# Substitutions in an antibody Fv against exodeoxyribonuclease 7 small subunit

The target was exodeoxyribonuclease 7 small subunit from the Terrabacteria group.

Target sequence: MEKMSFEQAVARIEEIVRALEKGDAPLDTALSLFEEGTGLIKTCGKMLDEAEQKVVRLRKGADGEPEELPFDAEDAPC

Starting Fv: VH: QVQLVESGGVVVQPGGSLRLSCAASGFTLSEYSMHWVRQAPGKGLEWVSLITAYTGTIHYSDSVKGRFTISRDNSKNSLYLQMNSLRTEDTALYYCAKSRSKGSVEGGLDAWGQGTLVTVSS VL: QSVLTQPPSASGTPGQRVTISCSGSSADSDRDNINWYQHLPGTAPKLLIYSNNKRPSGVPDRFSGSKSGTSASLAISGLQSEDEADYYCAADDYVTGEVFGGGTKLTVL

Here is the predicted structure of the unmutated complex.
Amino acid sequence: MEKMSFEQAVARIEEIVRALEKGDAPLDTALSLFEEGTGLIKTCGKMLDEAEQKVVRLRKGADGEPEELPFDAEDAPC
Amino acid sequence: QVQLVESGGVVVQPGGSLRLSCAASGFTLSEYSMHWVRQAPGKGLEWVSLITAYTGTIHYSDSVKGRFTISRDNSKNSLYLQMNSLRTEDTALYYCAKSRSKGSVEGGLDAWGQGTLVTVSS
Amino acid sequence: QSVLTQPPSASGTPGQRVTISCSGSSADSDRDNINWYQHLPGTAPKLLIYSNNKRPSGVPDRFSGSKSGTSASLAISGLQSEDEADYYCAADDYVTGEVFGGGTKLTVL
């Protein structure tokens, strides 16, 4: 089974935000959407953390060793 | 080749229960929003329920809320609709349908089954 | 409010251009993308138009969609006898899934 991509998660978050911004959802529907959205935000955060850690690990070298460069999470589209 | 096959529609008495199944092939069911849509005799299409791609968030139309339960089994690539407290108004041809887009609900339903007929009659 | 109003019927002759309207009744209607479905009796519904004006693969270009404000339209040019069917507009409703119009029965004379 394919994992959800970062781009798919962001797109779904945008759908959820649009639905909540309309303000006409019944309370139980709005809560379900909010719970889904916060879960997706956490998933995006984990994906960015894993990408940042991978970059950091690649940059830890001496000569001839790969290094990981810290990734700037402020630019992340979550 | 994308295919959806519904089953389980029968004649049932008011107040009864029935479970519909939808077997999917040619795509991974959990990557798409999956829907039940019905058509009562002589009426138009009516959306019934959805379960969202990946996250599995569930929504129901007001007409079935509290009586129907949508679910999916990713290992069997199948969608289900458990229908309880059936009413004569639930008599319809029930379709299973797949969203066009992966991961989202927008862009319509691009694959449908042939439907399974549920008749609620005393 | 997600009510979509379609005329109950439409008709045309082979070769003619026919349009089917779909009107929303609320302020939210002009934000909603409209999809169109063809439903031939005894078969599954078929997606004809998505996101207001886009055609899925395999749908002839004589089917076209448009939207302006709260109103949407399906146009069928070069009408053929096999186009006789029910046609539904639907709005993407991110809260409750798709909302269908009441449908239009197209008769080809």
């Amino acid at each position: 089974m394919e994992k959800m991509s970062f781009e798919q998660a962001v797109a779904r978050i945008e759908e959820i935000v649009r639905a909540l911004e309309k303000g006409d959802a019944p309370l139980d529907t709005a809560l379900s959407l909010f719970e889904e959205g916060t879960g997706l935000i956490k998933t995006c955060g984990k994906m960015l953390d894993e990408a940042e850690q991978k970059v950091v690990r690649l940059r830890k070298g001496a000569d001839g060793e790969p290094e990981e460069l810290p990734f700037d999470a402020e630019d992340a589209p979550c | 080749q994308v295919q959806l096959v519904e089953s389980g529609g029968v004649v049932v008495q008011p107040g009864g229960s029935l479970r519909l199944s939808c077997a999917a092939s040619g795509f991974t069911l959990s990557e798409y929003s999956m829907h039940w849509v019905r058509q009562a005799p002589g009426k138009g299409l009516e959306w019934v329920s959805l379960i969202t791609a990946y996250t599995g968030t569930i929504h129901y139309s007001d007409s079935v809320k509290g009586r129907f339960t949508i679910s999916r089994d990713n290992s069997k690539n199948s969608l289900y609709l458990q229908m309880n407290s059936l009413r004569t108004e639930d008599t319809a041809l029930y379709y299973c349908a797949k969203s066009r887009s992966k991961g989202s609900v927008e862009g319509g339903l691009d694959a449908w089954g042939q439907g399974t007929l549920v008749t609620v009659s005393s | 409010q997600s009510v979509l109003t379609q005329p109950p019927s439409a008709s045309g002759t082979p070769g003619q251009r026919v349009t089917i309207s779909c009107s929303g009744s609320s302020a939210d209607s002009d934000r909603d993308n409209i999809n169109w479905y063809q439903h031939l009796p005894g078969t599954a519904p078929k997606l004809l138009i998505y996101s207001n004006n886009k055609r899925p693969s395999g749908v002839p270009d004589r089917f076209s969609g448009s939207k302006s404000g709260t109103s949407a339209s399906l146009a069928i040019s070069g009408l053929q006898s096999e186009d006789e069917a029910d046609y539904y507009c639907a709005a993407d409703d991110y809260v409750t899934g798709e909302v269908f119009g009441g449908g239009t029965k197209l008769t080809v004379l």

All structures and outcomes here were computed predictions, not laboratory measurements.

## Heavy-chain K102R/G103F

Computationally, the variant carrying heavy-chain K102R/G103F (numbered sequentially along each chain) bound far less favorably than the starting Fv, which remained the reference, meaning the best design so far. In CDR-H3, K102 had only grazed target Q8, and G103 had brushed target M4, Q8 and R12. The variant could not be placed reliably. A phenyl ring may not have fitted where glycine sat, but neither substitution was tested alone.

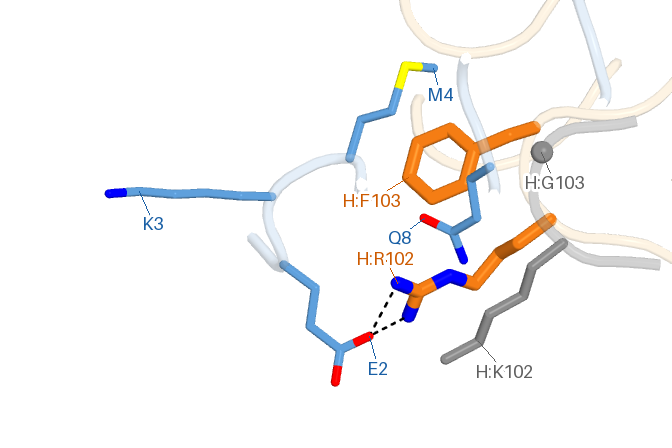
Heavy-chain K102R/G103F near target E2, K3, M4 and Q8, with old side chains gray, new ones orange and target residues blue. The close-ups each come from a single predicted structure, whose polar contacts are dashed; a bond that most other predictions lack is treated as absent in the text.

## Heavy-chain K102L and light-chain D28N

With heavy-chain K102L and light-chain D28N included, the Fv was expected to underperform the reference. Heavy-chain K102 lost its positive charge, while light-chain D28, which had rested against target K22 near the acidic D24, lost its negative one. No dependable pose emerged to show which mattered, and the pair was dropped.

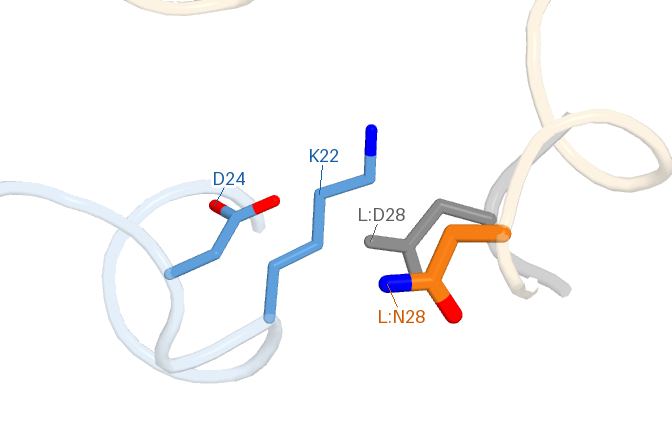
Light-chain D28N beside target K22 and D24.

## Heavy-chain S104T

Heavy-chain S104T was predicted to make the Fv a much tighter binder. This CDR-H3 serine had hydrogen-bonded to target E15, whereas threonine nestled against A11, R12 and E15 on the target helix. Its extra methyl group probably filled space along the helix, a fit worth more than the hydrogen bond. The variant became the reference.

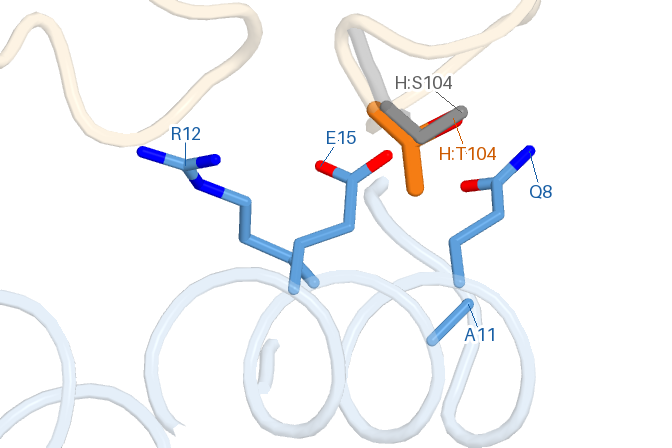
Heavy-chain S104T among target Q8, A11, R12 and E15.

## Heavy-chain Y54S

Heavy-chain Y54S made modelled binding far worse and was discarded. The CDR-H2 tyrosine had lain against K3 and M4 in the target's N-terminal loop. Serine kept a hydroxyl but presumably could not replace the ring's broad surface, although the variant's pose was too uncertain to confirm this.

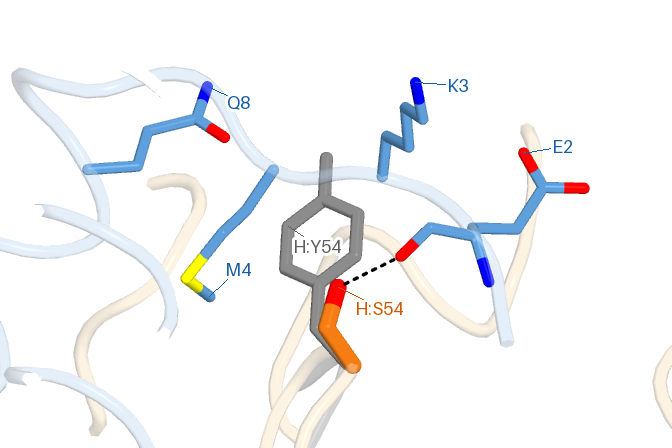
Heavy-chain Y54S near target E2, K3, M4 and Q8.

## Light-chain D32E

Computationally, the variant carrying light-chain D32E bound comparably to the reference. Both acids formed a salt bridge from CDR-L1 to target K22, suggesting that the flexible lysine accommodated either length. The substitution was not retained.

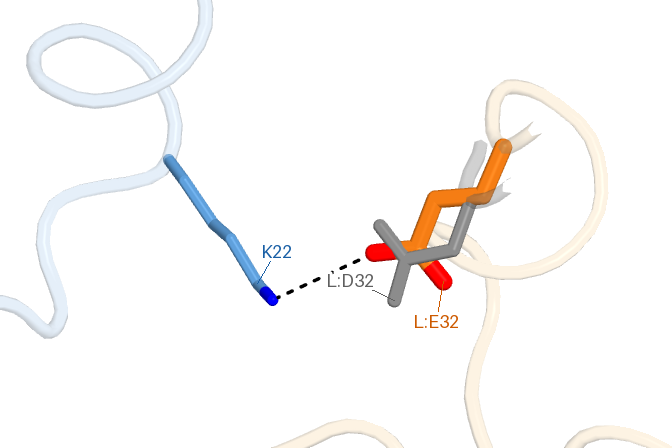
Light-chain D32E beside target K22.

## Heavy-chain Y54R

As long as it included heavy-chain Y54R, the Fv was expected to fall far short of the reference. No trustworthy pose was obtained. Arginine offered length without tyrosine's aromatic ring to cover target K3 and M4, and its charge may have been unwelcome near that lysine. Tyrosine stayed.

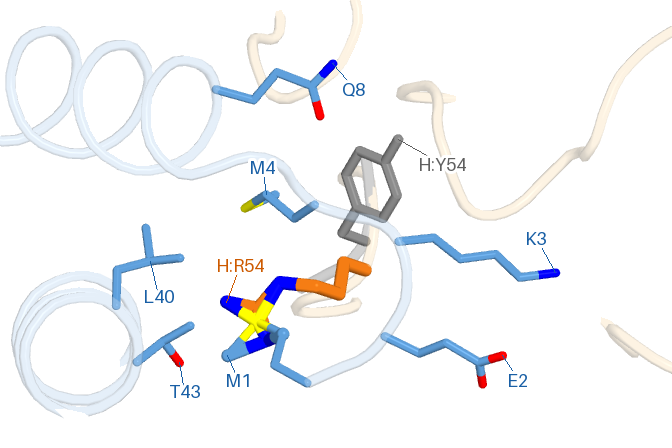
Heavy-chain Y54R with target residues including K3, M4, Q8 and L40.

## Heavy-chain V105Y and light-chain V95W

Heavy-chain V105Y with light-chain V95W gave a predicted much looser binder. Heavy-chain V105 had hydrogen-bonded to target E15 through its backbone, and light-chain V95 had fitted against target A19, T29 and L33. The variant had no reliable pose. Two large aromatics may have crowded the interface, but their effects could not be separated, and both valines were kept.

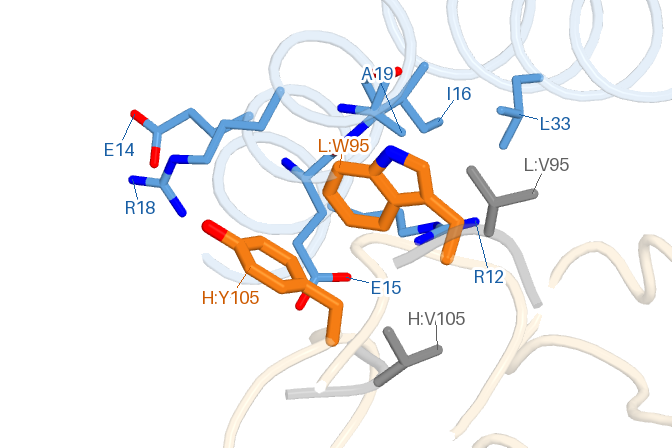
Heavy-chain V105Y and light-chain V95W laid onto the reference pose, near target E15, R18, A19 and L33.

## Light-chain Y94V

Light-chain Y94V made the Fv bind better in the prediction, and it joined the reference. The CDR-L3 tyrosine had contacted target E15 and R18 and made a backbone hydrogen bond to R12. Valine instead sat against target E15 and A19.

Heavy-chain E106 gained a salt bridge to target R18, perhaps because removing the ring freed that arginine. Meanwhile, the salt bridge to target K22 passed from light-chain D32 to light-chain D28. The smaller side chain may thus have helped through its neighbors.

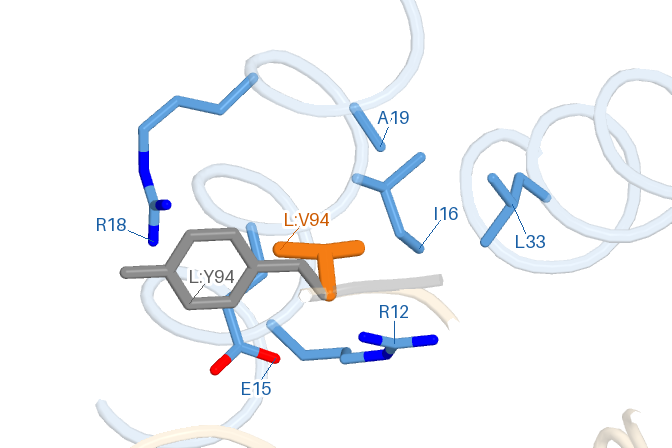
Light-chain Y94V near target R12, E15, R18 and A19.

## Light-chain S29T

Computationally, the light-chain S29T variant bound about as well as the reference. Neither side chain at this CDR-L1 position touched the target consistently, so the added methyl apparently had nothing to engage. Serine was kept.

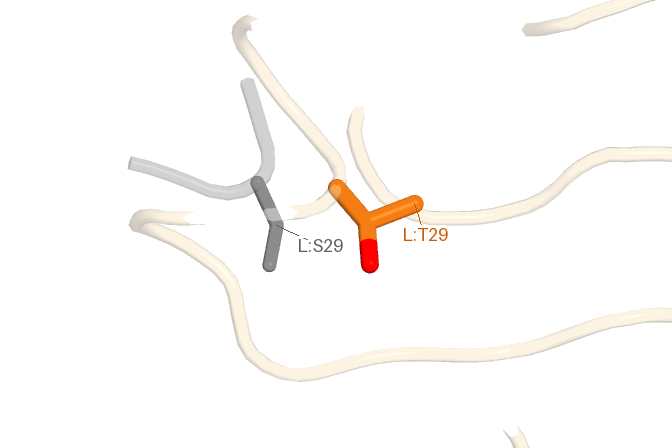
Light-chain S29T, with no target residue close enough to be drawn.

## Heavy-chain Y54V

With heavy-chain Y54V, the Fv was expected to trail the reference by a wide margin. Tyrosine had covered target K3 and M4 and hydrogen-bonded to Q8. Valine met target Q8, A9 and L40 in a shifted pose, where heavy-chain T57 and K102 gained contacts but heavy-chain T55 lost its hold on target E36.

The variant was dropped. Polar, charged and aliphatic replacements had all fared poorly, suggesting that the tyrosine ring helped set the pose.

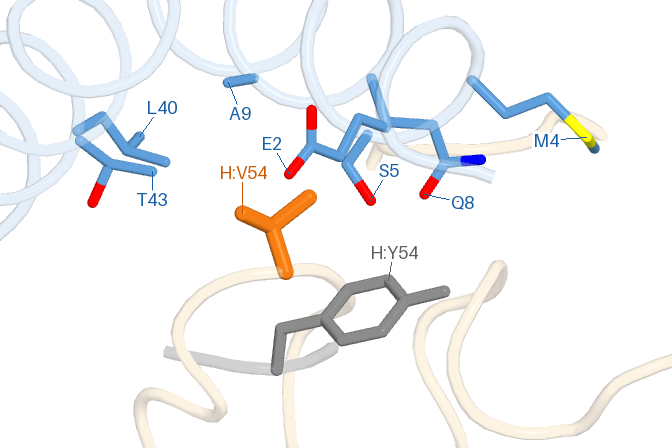
Heavy-chain Y54V near target M4, Q8, A9 and L40.

## Heavy-chain T104S and light-chain D28T

Heavy-chain T104S with light-chain D28T was predicted to loosen binding greatly. Serine traded the fit along target A11, R12 and E15 for its former hydrogen bond to E15. Light-chain T28 made no lasting contact, giving up the salt bridge to target K22. The earlier S104T result implicated the reversion, though D28T may have contributed. Neither was kept.

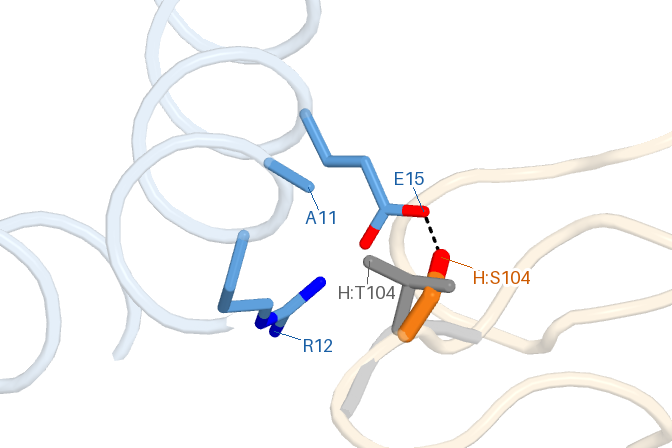
Heavy-chain T104S beside target A11, R12 and E15.

## Light-chain D28N

Light-chain D28N alone left modelled binding about the same and was not adopted. Asparagine still touched target K22 and replaced a like-charge approach to target D24 with a hydrogen bond. It lost the salt bridge to K22, but light-chain D32 and D93 formed their own, plausibly compensating. This pointed to heavy-chain K102L as the liability in the earlier pair, although the reference had since changed.

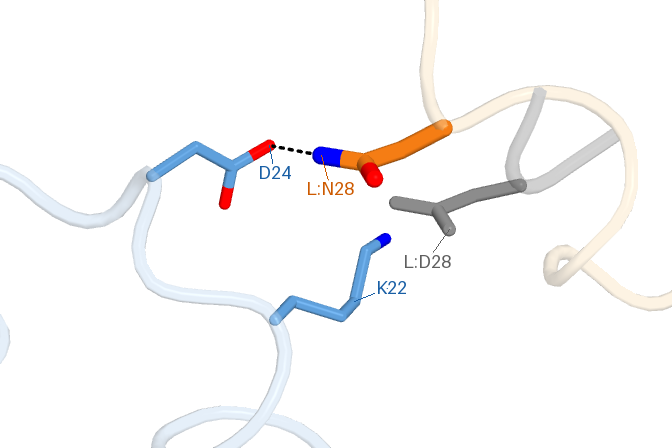
Light-chain D28N with target K22 and D24.

## Heavy-chain T55H

Computationally, the variant carrying heavy-chain T55H bound far less favorably than the reference. The CDR-H2 threonine had hydrogen-bonded to target E36 while pressing against E36 and L40. Histidine kept only the packing against E36, its ring probably too bulky to serve both roles. Threonine remained.

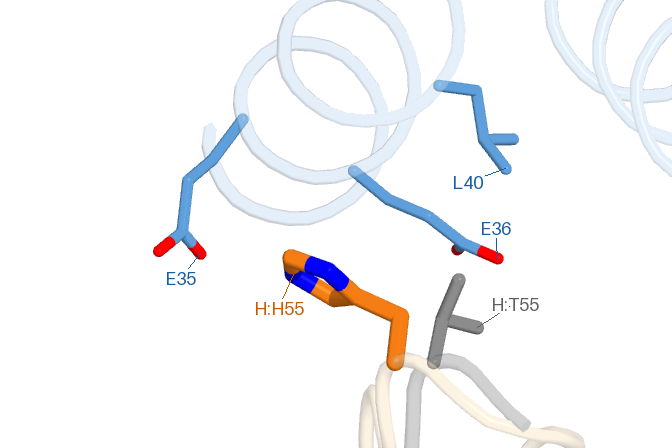
Heavy-chain T55H near target E35, E36 and L40.

## Heavy-chain S30G/A53G

With heavy-chain S30G/A53G included, the Fv was expected to outbind the reference, and both substitutions were carried forward. Before and after, position 30 in CDR-H1 only skimmed target M1, and position 53 in CDR-H2 had no stable contact. Their heavy-chain neighbors E31 and Y54, however, both gained contact with M1. Glycine's small size and backbone freedom may have let the loops settle closer, though neither substitution could be credited individually.

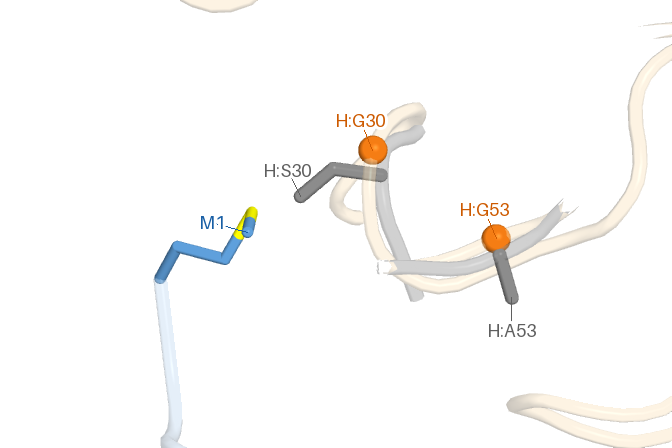
Heavy-chain S30G/A53G near target M1.

## Heavy-chain T57L

Heavy-chain T57L was predicted to make a looser binder and was set aside. The CDR-H2 threonine had hydrogen-bonded to target E36, while leucine spread over target S32, L33 and E36. The wider contact apparently did not repay depriving the carboxylate of a polar partner.

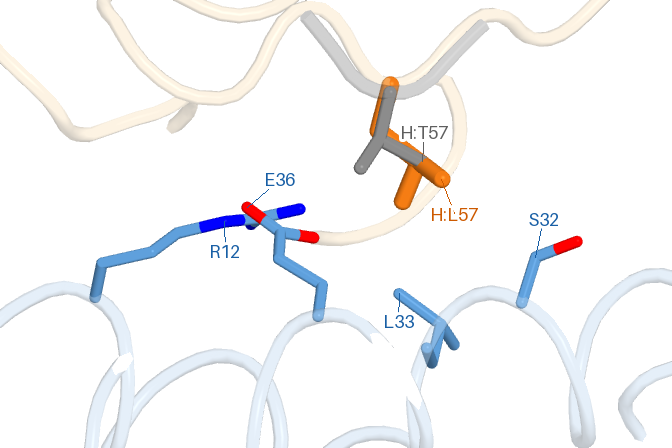
Heavy-chain T57L among target R12, S32, L33 and E36.

## Heavy-chain T57I

Heavy-chain T57I made computed binding worse, leaving the reference unchanged. Isoleucine touched target E36 without hydrogen-bonding, and heavy-chain framework K65 lost its salt bridge to target D28. Because isoleucine shares threonine's branching, the missing hydroxyl was the likeliest explanation, as with leucine.

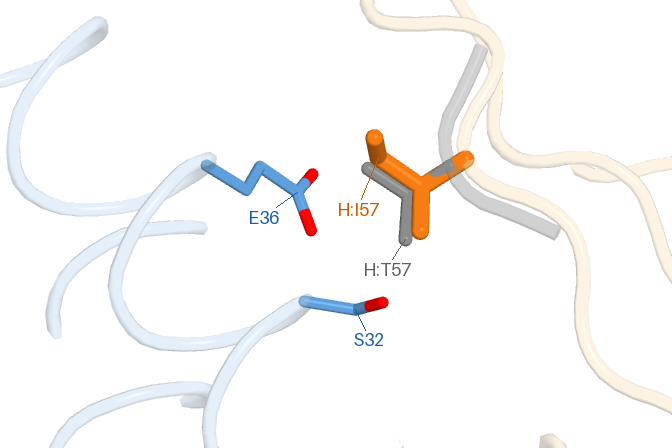
Heavy-chain T57I beside target S32 and E36.

## Heavy-chain S30G/A53G/S104T and light-chain Y94V

The best design combined heavy-chain S30G/A53G/S104T with light-chain Y94V and was predicted to bind far better than the starting Fv.

Final Fv: VH: QVQLVESGGVVVQPGGSLRLSCAASGFTLGEYSMHWVRQAPGKGLEWVSLITGYTGTIHYSDSVKGRFTISRDNSKNSLYLQMNSLRTEDTALYYCAKSRSKGTVEGGLDAWGQGTLVTVSS VL: QSVLTQPPSASGTPGQRVTISCSGSSADSDRDNINWYQHLPGTAPKLLIYSNNKRPSGVPDRFSGSKSGTSASLAISGLQSEDEADYYCAADDVVTGEVFGGGTKLTVL

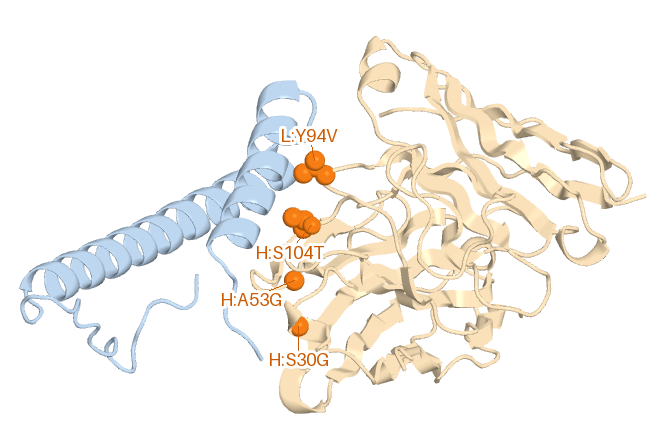
The final complex, with the target pale blue, the Fv pale orange and side chains that differ from the start as orange spheres.

Against the target helix spanning A11 to A19, the predictions favored compact, branched side chains: heavy-chain T104 and light-chain V94. Alongside them, the backbones of heavy-chain V105 and E106 held target E15, and E106 paired with target R18. At the target's N-terminus, they favored the aromatic heavy-chain Y54, with the glycine pair at heavy-chain 30 and 53. Target E36 was best served by the small hydroxyl-bearing heavy-chain T55 and T57, while CDR-L1 tolerated conservative single substitutions without benefit.

The predictions argued against replacing heavy-chain Y54 with a nonaromatic residue, trading hydrogen bonds to target E36 for bulk, or introducing combinations with large aromatics at heavy-chain 103 and 105 or light-chain 95.